Scientist: The target is peptidyl-tRNA hydrolase from Rhodosorus marinus: MVAFLRSTGTSLVLRQSGQICPRRKINIMSAAGSLDEEPMLQYVLVRRDLMTDMQWPLGSVITQGVHAAVGALWTYREHEDTKKYCSQSGGLETSASFSGDISDQMHTVVLGAKNEAELIKLAETLDNADKSYALWREHPENICTALATKPYHKSEIQPYFKKFRLLK

The starting binder is a nanobody, numbered sequentially along its chain: EVQLVESGGGLVQAGGSLRLSCAASGSISSIMERGWYRQAPGKQRVVVASIIAKSSTYYSNSVKGRFTISRDNAKNTVYLQMNSLKPEDTAVYYCWLKTYTGKDYWGQGTQVTVSS

Co-folded model of the target and the binder:
């Protein structure tokens, strides 16, 4: 049973009184103040040696990170963090451009690992910390190329990635 | 020096089950990945299943849902539970281990034959 999440909606009855009550934390007010929320992040780690040592084309390397990120989101799609990260409140294209709602909800950090061994050592660290991630294996080479976490609040996950730098 | 010893192969009728075991002996300071490959007659050796890190597992599409890889770190042993076997699973199954230094180790192989 999907559980339907019992999303009766009653517990989250939005204030259709039209006017956002400043005291209601679940309703984002447009007044001067807004809720102070820690950013949701997805970390992606891609092997630098794919480019430097194995001479993979840039598009192939980018694809590894894409596979890992999509794999993580799909694997953990029922988790509330993933739903929050992927939800778009302004979702009609009639509002045209990306009004910032998307950028506020979908931050992705792409970092470089030296090689497969370093990538797998991070996976072990995450396992020991009970963190959720996906590890991408590329065929026909049969090697791991990239890793991505499910979305987390920044403070929950950032410490495990401090030693890595942006992918260059 | 590392040695891998497979056991558990044999002849089984389609729909049956087998459990392969692979014990590693010798001093292995850090195992990155371990698992199973298989080679059918006239074909290339291909990955079947592996374990990376504490709990990350991989299964080839042809065996997903039917095979389960597991390990016992105290015994330095990896297992492959093979259920719902098909004639297409007939192959020599090789235990395999890769270290963080990049070295690969292979077992001698064990024959699995699935008859109709």
């Amino acid at each position: 049973m999907v559980a339907f999440l019992r999303s009766t909606g009653t517990s989250l009855v939005l204030r259709q009184s039209g006017q956002i009550c400043p005291r209601r934390k679940i309703n984002i007010m447009s007044a001067a103040g807004s809720l102070d929320e820690e950013p949701m992040l997805q970390y992606v780690l891609v092997r630098r040696d794919l480019m430097t040592d194995m001479q993979w084309p840039l598009g192939s390397v980018i694809t590894q990170g894409v596979h890992a990120a999509v794999g993580a989101l799909w694997t953990y799609r029922e988790h509330e963090d993933t739903k929050k990260y992927c939800s778009q409140s302004g979702g009609l294209e009639t509002s045209a451009s990306f009004s910032g709602d998307i950028s506020d909800q979908m931050h992705t950090v792409v970092l470089g690992a030296k090689n497969e061994a370093e990538l797998i050592k991070l996976a072990e660290t995450l396992d020991n910390a009970d963190k959720s991630y996906a590890l991408w294996r590329e065929h026909p080479e049969n090697i791991c190329t990239a890793l991505a976490t499910k979305p987390y609040h920044k403070s929950e996950i950032q410490p495990y990635f401090k030693k890595f730098r942006l992918l260059k | 020096e590392v040695q891998l010893v497979e056991s558990g192969g044999g002849l089984v009728q389609a729909g049956g089950s087998l459990r392969l075991s692979c014990a590693a002996s010798g001093s292995i300071s850090s195992i990155m990945e371990r698992g199973w490959y298989r080679q059918a007659p006239g074909k290339q050796r291909v990955v079947v299943a592996s374990i990376i890190a504490k709990s990350s597992t991989y299964y080839s599409n042809s065996v997903k849902g039917r095979f389960t890889i597991s390990r016992d770190n105290a015994k330095n042993t990896v297992y492959l539970q093979m259920n719902s076997l098909k004639p297409e699973d007939t192959a020599v199954y090789y235990c395999w281990l890769k270290t963080y230094t990049g070295k690969d180790y292979w077992g001698q192989g064990t024959q699995v034959t699935v008859s109709s």

Where do they meet?

Colleague: Every structure and binding effect here is inferred by computation, not observed. The target presents helical residues from Glu116 to Asp127, strand residues including Tyr133, Arg137 and Asn142, and His139 in a loop. The binder's CDR1 and CDR3 lie against the helical part, with Met32 and Tyr100 packing there and Lys98 pairing with the target's Glu116. CDR2 spans helix and strand, while framework residues Tyr37 and Val47 meet the target's Asn142.

Scientist: Could mutating the binder's Ser56 to Leu boost its affinity?

Colleague: Yes, it is predicted to. This CDR2 serine hydrogen-bonds to the target's Tyr133, whereas leucine only grazes Ala123, Asp127 and Tyr133. The pose shifts, and the binder's Ala53 loses the target's Ala123 while its Lys54 loses Asp127. A more hydrophobic side chain may suit this spot, but the contacts don't explain the gain. This candidate becomes the incumbent, the design to beat and build on.

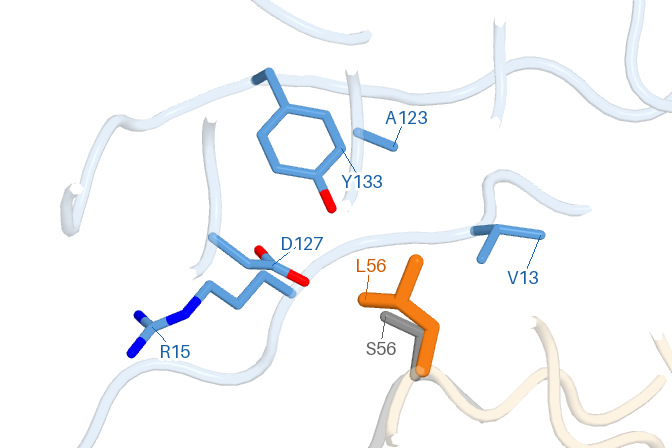
Ser56 to Leu near target Ala123, Asp127 and Tyr133, with the old binder laid onto the new pose, the old side chain gray, the new one orange and target residues blue. Throughout, dashed lines are the polar contacts of just the one model drawn; a bond that most other predictions lack is treated as absent in the text.

Scientist: Would you expect Tyr58 to Arg to destabilise the complex?

Colleague: Yes, the predicted loss is large. This CDR2 tyrosine rests against the target's Arg137 and hydrogen-bonds to His139. With arginine, no reliable pose emerges, so repulsion from Arg137 is only a plausible guess. Tyr58 stays.

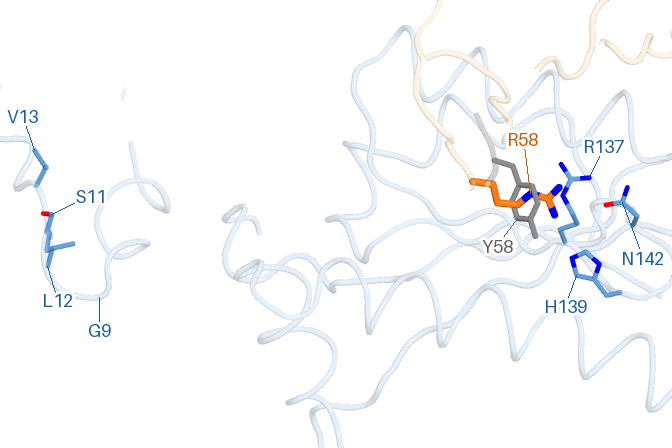
Tyr58 to Arg, with target Arg137, His139 and Asn142.

Scientist: Tell me whether Ala53 to Gly affects binding.

Colleague: It seems to: predicted binding improves. Alanine, in CDR2, packs against the target's Glu124, and glycine hardly reaches it. Less contact doesn't account for a gain, though dropping the methyl group may let the loop settle more comfortably. The incumbent now carries Gly53 and Leu56.

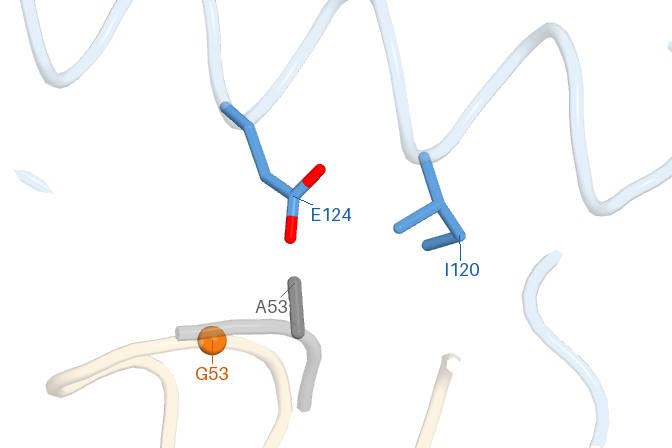
Ala53 to Gly, with target Ile120 and Glu124.

Scientist: Is the Ser55 to Arg variant a stronger binder?

Colleague: No, it is expected to bind about as well. In this incumbent, CDR2's Ser55 has no consistent partner. Arginine packs against the target's Asp127, hydrogen-bonds to its backbone, and forms salt bridges with Asp127 and Asp130. Perhaps the cost of immobilising and desolvating a long charged side chain cancels those gains. Serine is kept.

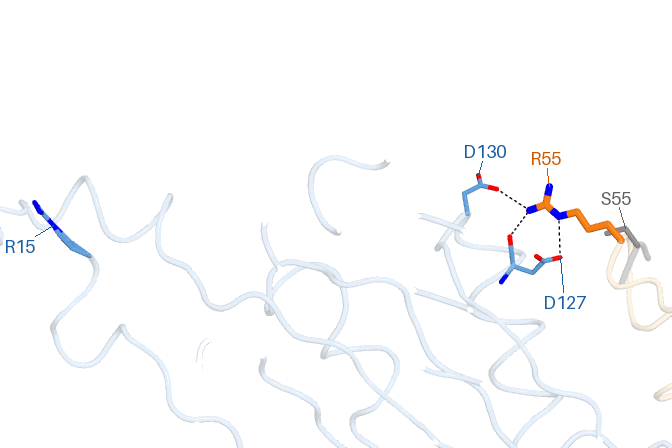
Ser55 to Arg, with target Arg15, Asp127 and Asp130.

Scientist: Does Tyr58 to Lys leave binding unchanged?

Colleague: No, predicted binding goes down. The ring's contacts with the target's Arg137 and His139 give way to a positive charge beside Arg137, which is probably unfavorable. The pose moves, and the binder's Lys54 and Ser55 gain hydrogen bonds to the target's Glu124, but Tyr37 loses its bond to the target's Asn142 and Met32 leaves Ala117. The incumbent stands.

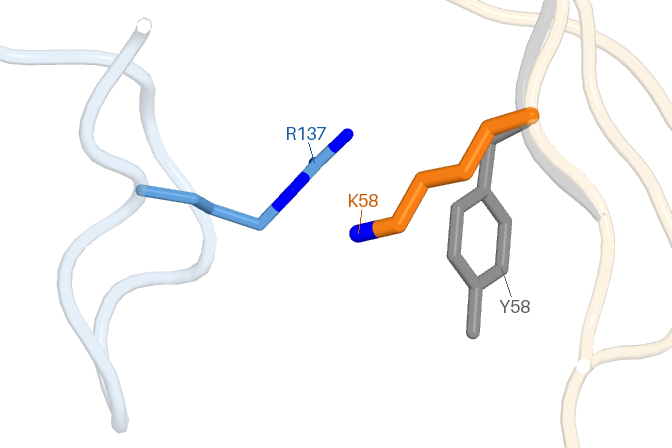
Tyr58 to Lys beside target Arg137, with the old binder laid onto the new pose.

Scientist: Could Leu56 to Ile strengthen binding?

Colleague: Yes, the prediction is that it does. Where leucine merely brushes the surface, isoleucine packs against the target's Ala123, Glu124 and Asp127, and the binder's Ser55 regains a hydrogen bond to Asp127 that it makes in the starting design. The two side chains are isomers, so shape is the likely cause: branching nearer the backbone seems to fit this helical surface. Ile56 joins Gly53 in the new incumbent.

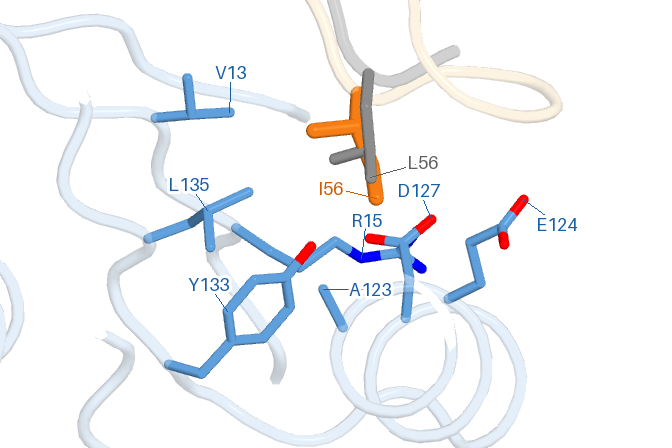
Leu56 to Ile, with target Ala123, Glu124, Asp127 and Tyr133.

Scientist: Would you expect Ser55 to Pro to destabilise the complex?

Colleague: Yes, the modelled complex is much less stable. Serine's hydrogen bond to the target's Asp127 disappears, proline finds no lasting contact, and the binder's Ile56 also comes off Asp127. Proline restricts the backbone and lacks an amide hydrogen, so it may distort the CDR2 turn. It isn't adopted.

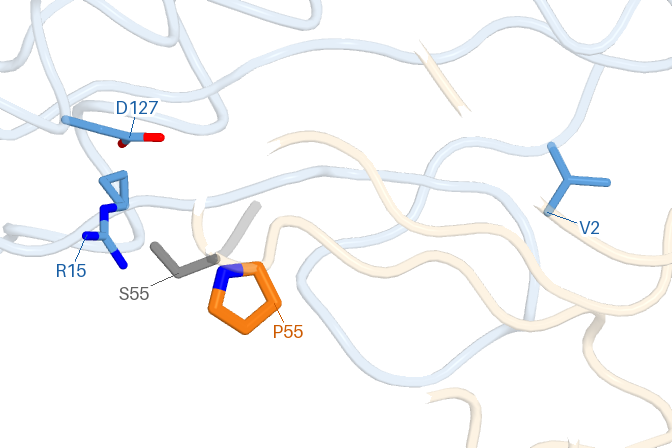
Ser55 to Pro, with target Arg15 and Asp127.

Scientist: Tell me whether Lys103 to Arg affects binding.

Colleague: It doesn't appear to in the predictions. Neither side chain at this CDR3 position holds a contact with the target, and the charge is conserved, so the interface has little to respond to. Lys103 remains.

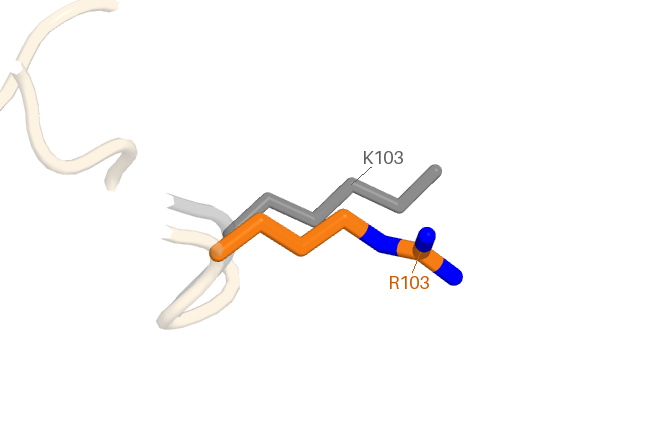
Lys103 to Arg, with no target residue close enough to draw.

Scientist: Is the Ile52 to His variant a stronger binder?

Colleague: No, it is predicted to be far weaker. This CDR2 isoleucine packs against the target's Ile120 and Glu124, while histidine keeps only Ile120. A flat, polar ring probably fits this partly hydrophobic patch poorly. The incumbent keeps Ile52.

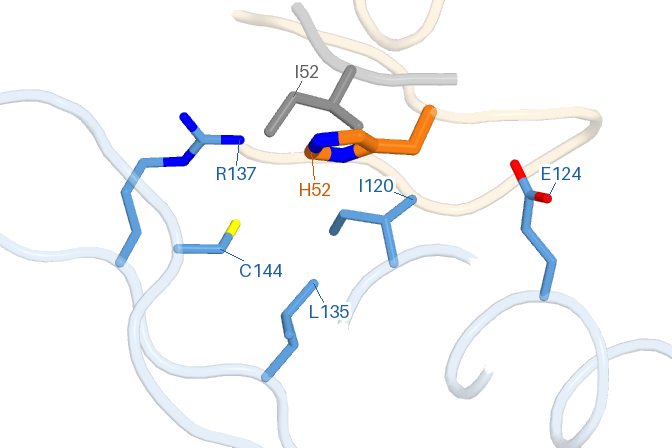
Ile52 to His, with target Ile120, Glu124, Leu135 and Arg137.

Scientist: Does Ile31 to Thr leave binding unchanged?

Colleague: Yes, essentially unchanged as computed. This CDR1 position has no persistent target contact with either residue, which probably explains why added polarity matters so little. The mutation isn't carried forward.

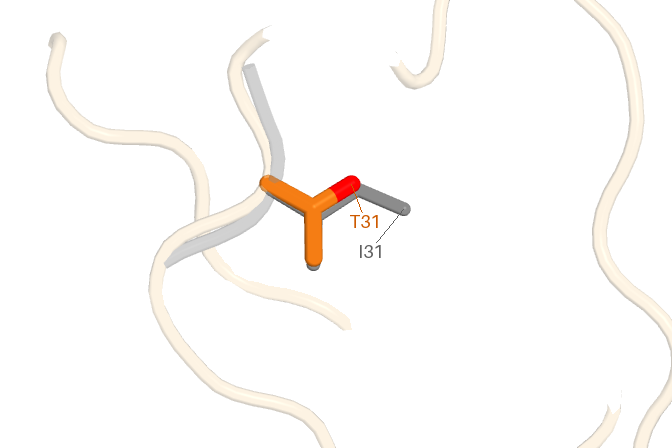
Ile31 to Thr, with no target residue near enough to show.

Scientist: Could Ile52 to Met boost affinity?

Colleague: No, it lowers the predicted affinity. Methionine retains the packing on the target's Ile120 but gives up Glu124, and a new hydrogen bond from the binder's Gly53 backbone to Glu124 doesn't compensate. Methionine is hydrophobic too, so isoleucine's compact, branched shape seems to matter. Ile52 stays.

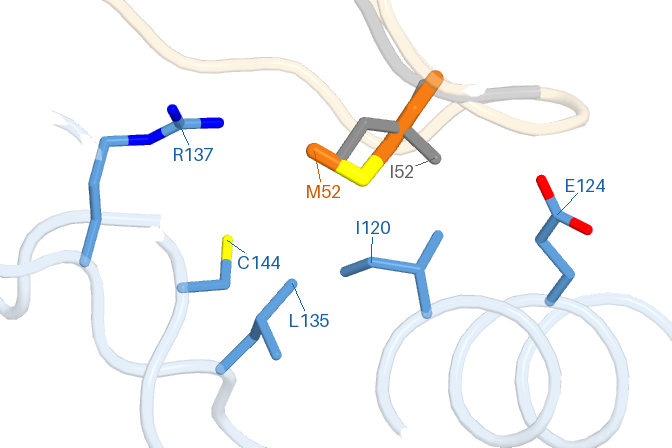
Ile52 to Met, with target Ile120, Glu124 and Leu135.

Scientist: Would you expect Ser55 to Asn to destabilise the complex?

Colleague: No, predicted stability stays about the same. Asparagine only skims the target's Asp127, where serine makes a hydrogen bond. That suggests the bond is dispensable, and that proline's penalty has more to do with the backbone. The incumbent is unchanged.

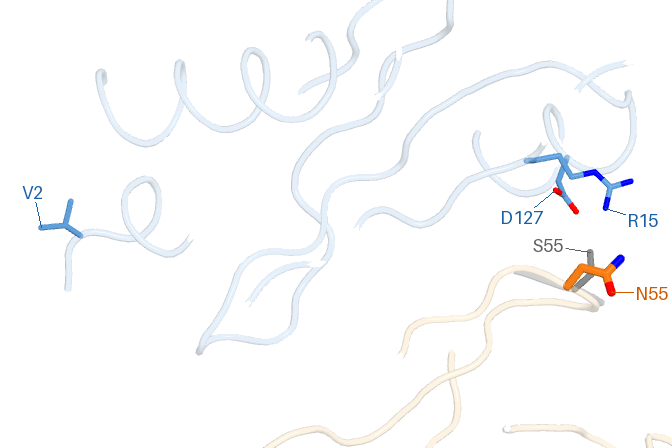
Ser55 to Asn, with target Arg15 and Asp127.

Scientist: Tell me whether Tyr58 to Ser affects binding.

Colleague: It seems to: modelled binding weakens. Serine keeps a hydroxyl but is too short to reproduce the contacts with the target's His139, and it scarcely meets Arg137. No charge is introduced, so losing the ring's surface and reach appears costly in itself. Tyrosine is retained.

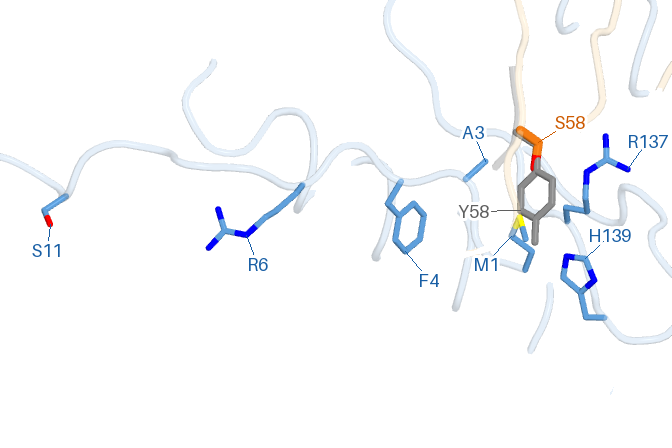
Tyr58 to Ser, with target Arg137 and His139.

Scientist: Is the Ser50 to Leu variant a stronger binder?

Colleague: No, it is expected to be much weaker. This CDR2 serine hydrogen-bonds to the target's Arg137, and leucine can only pack against it. Leucine probably crowds the charged group while depriving it of a polar partner, though this candidate can't separate the two effects. Ser50 stays.

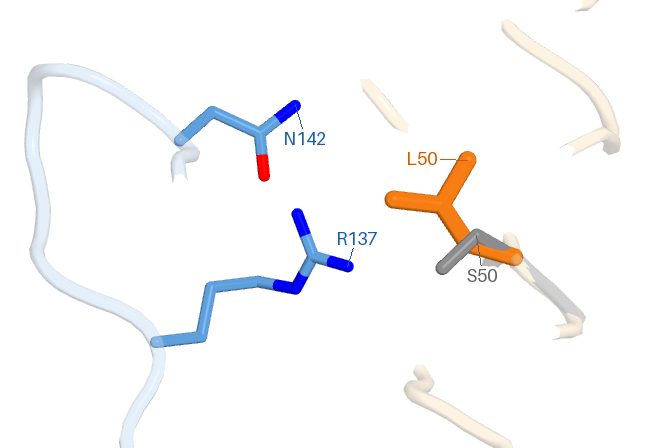
Ser50 to Leu, with target Arg137 and Asn142.

Scientist: Does Ile52 to Ala leave binding unchanged?

Colleague: No, computed binding drops. Alanine still touches the target's Ile120 but not Glu124. The binder's Lys54 gains a backbone hydrogen bond to Glu124, yet Tyr100 loses its own bond there, and Ser55 and Ile56 both lose the target's Asp127. Isoleucine's bulk may help seat its neighbors, and the incumbent keeps it.

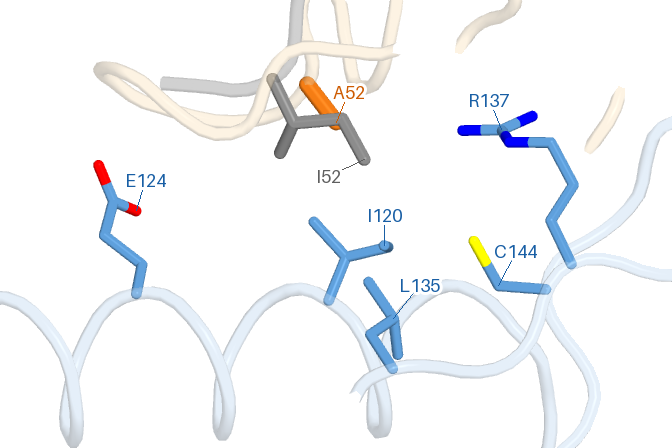
Ile52 to Ala, with target Ile120, Glu124 and Leu135.

Scientist: Could Tyr58 to Glu boost affinity?

Colleague: No, predicted affinity falls sharply. Glutamate forms a salt bridge with the target's Arg137, but tyrosine's packing and its bond to His139 are gone. The pose shifts, separating the binder's Ser50, Val47 and Ile52 from their contacts with the target's Arg137, Asn142 and Glu124 respectively. New hydrogen bonds from the binder's Lys54 and Lys98 don't make up for that. With positive, negative and small neutral replacements all faring worse, the ring looks more important than charge. The mutation is dropped.

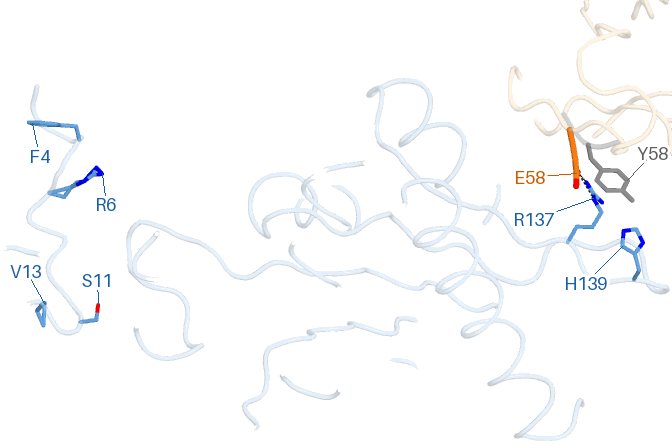
Tyr58 to Glu, with target Arg137 and His139.

Scientist: Which design is best overall?

Colleague: The incumbent carrying Ala53 to Gly and Ser56 to Ile, the latter reached through leucine: EVQLVESGGGLVQAGGSLRLSCAASGSISSIMERGWYRQAPGKQRVVVASIIGKSITYYSNSVKGRFTISRDNAKNTVYLQMNSLKPEDTAVYYCWLKTYTGKDYWGQGTQVTVSS

It is predicted to bind far better than the starting design, with moderate confidence in the modelled interface.

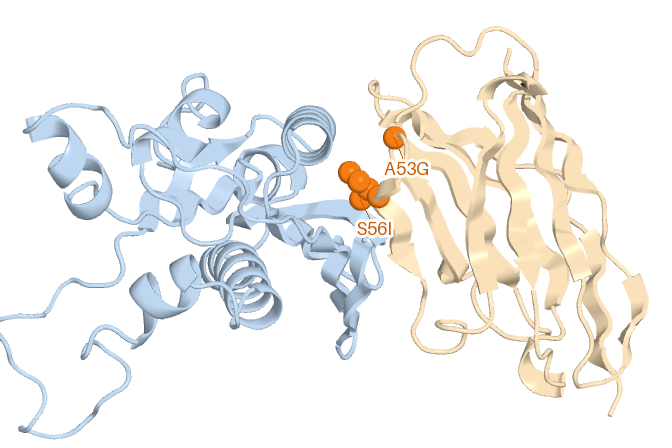
The whole final complex, with the target pale blue, the binder pale orange and side chains that differ from the start as orange spheres.

Scientist: So what does this target want from a binder?

Colleague: Against the helical surface, the predictions favor compact, branched hydrophobic side chains: the binder's Ile52 on the target's Ile120 and Glu124, and its Ile56 on Ala123, Glu124 and Asp127, with glycine at binder position 53. Around the target's Arg137, they favor a small hydrogen-bonding residue, Ser50, and an aromatic one, Tyr58, which also reaches His139.

The binder's Met32 and Tyr100 add helix packing, Glu33 and Lys98 form salt bridges with the target's Arg137 and Glu116, and Tyr37 and Val47 meet its Asn142. None of those is varied, so their importance is untested.

Binder positions 31 and 103 tolerate the changes tried, and 55 accepts arginine or asparagine without benefit. The predictions argue against proline at 55, leucine at 50, reshaping or shrinking Ile52, and trading Tyr58 for a small or charged residue, even one that gains a salt bridge.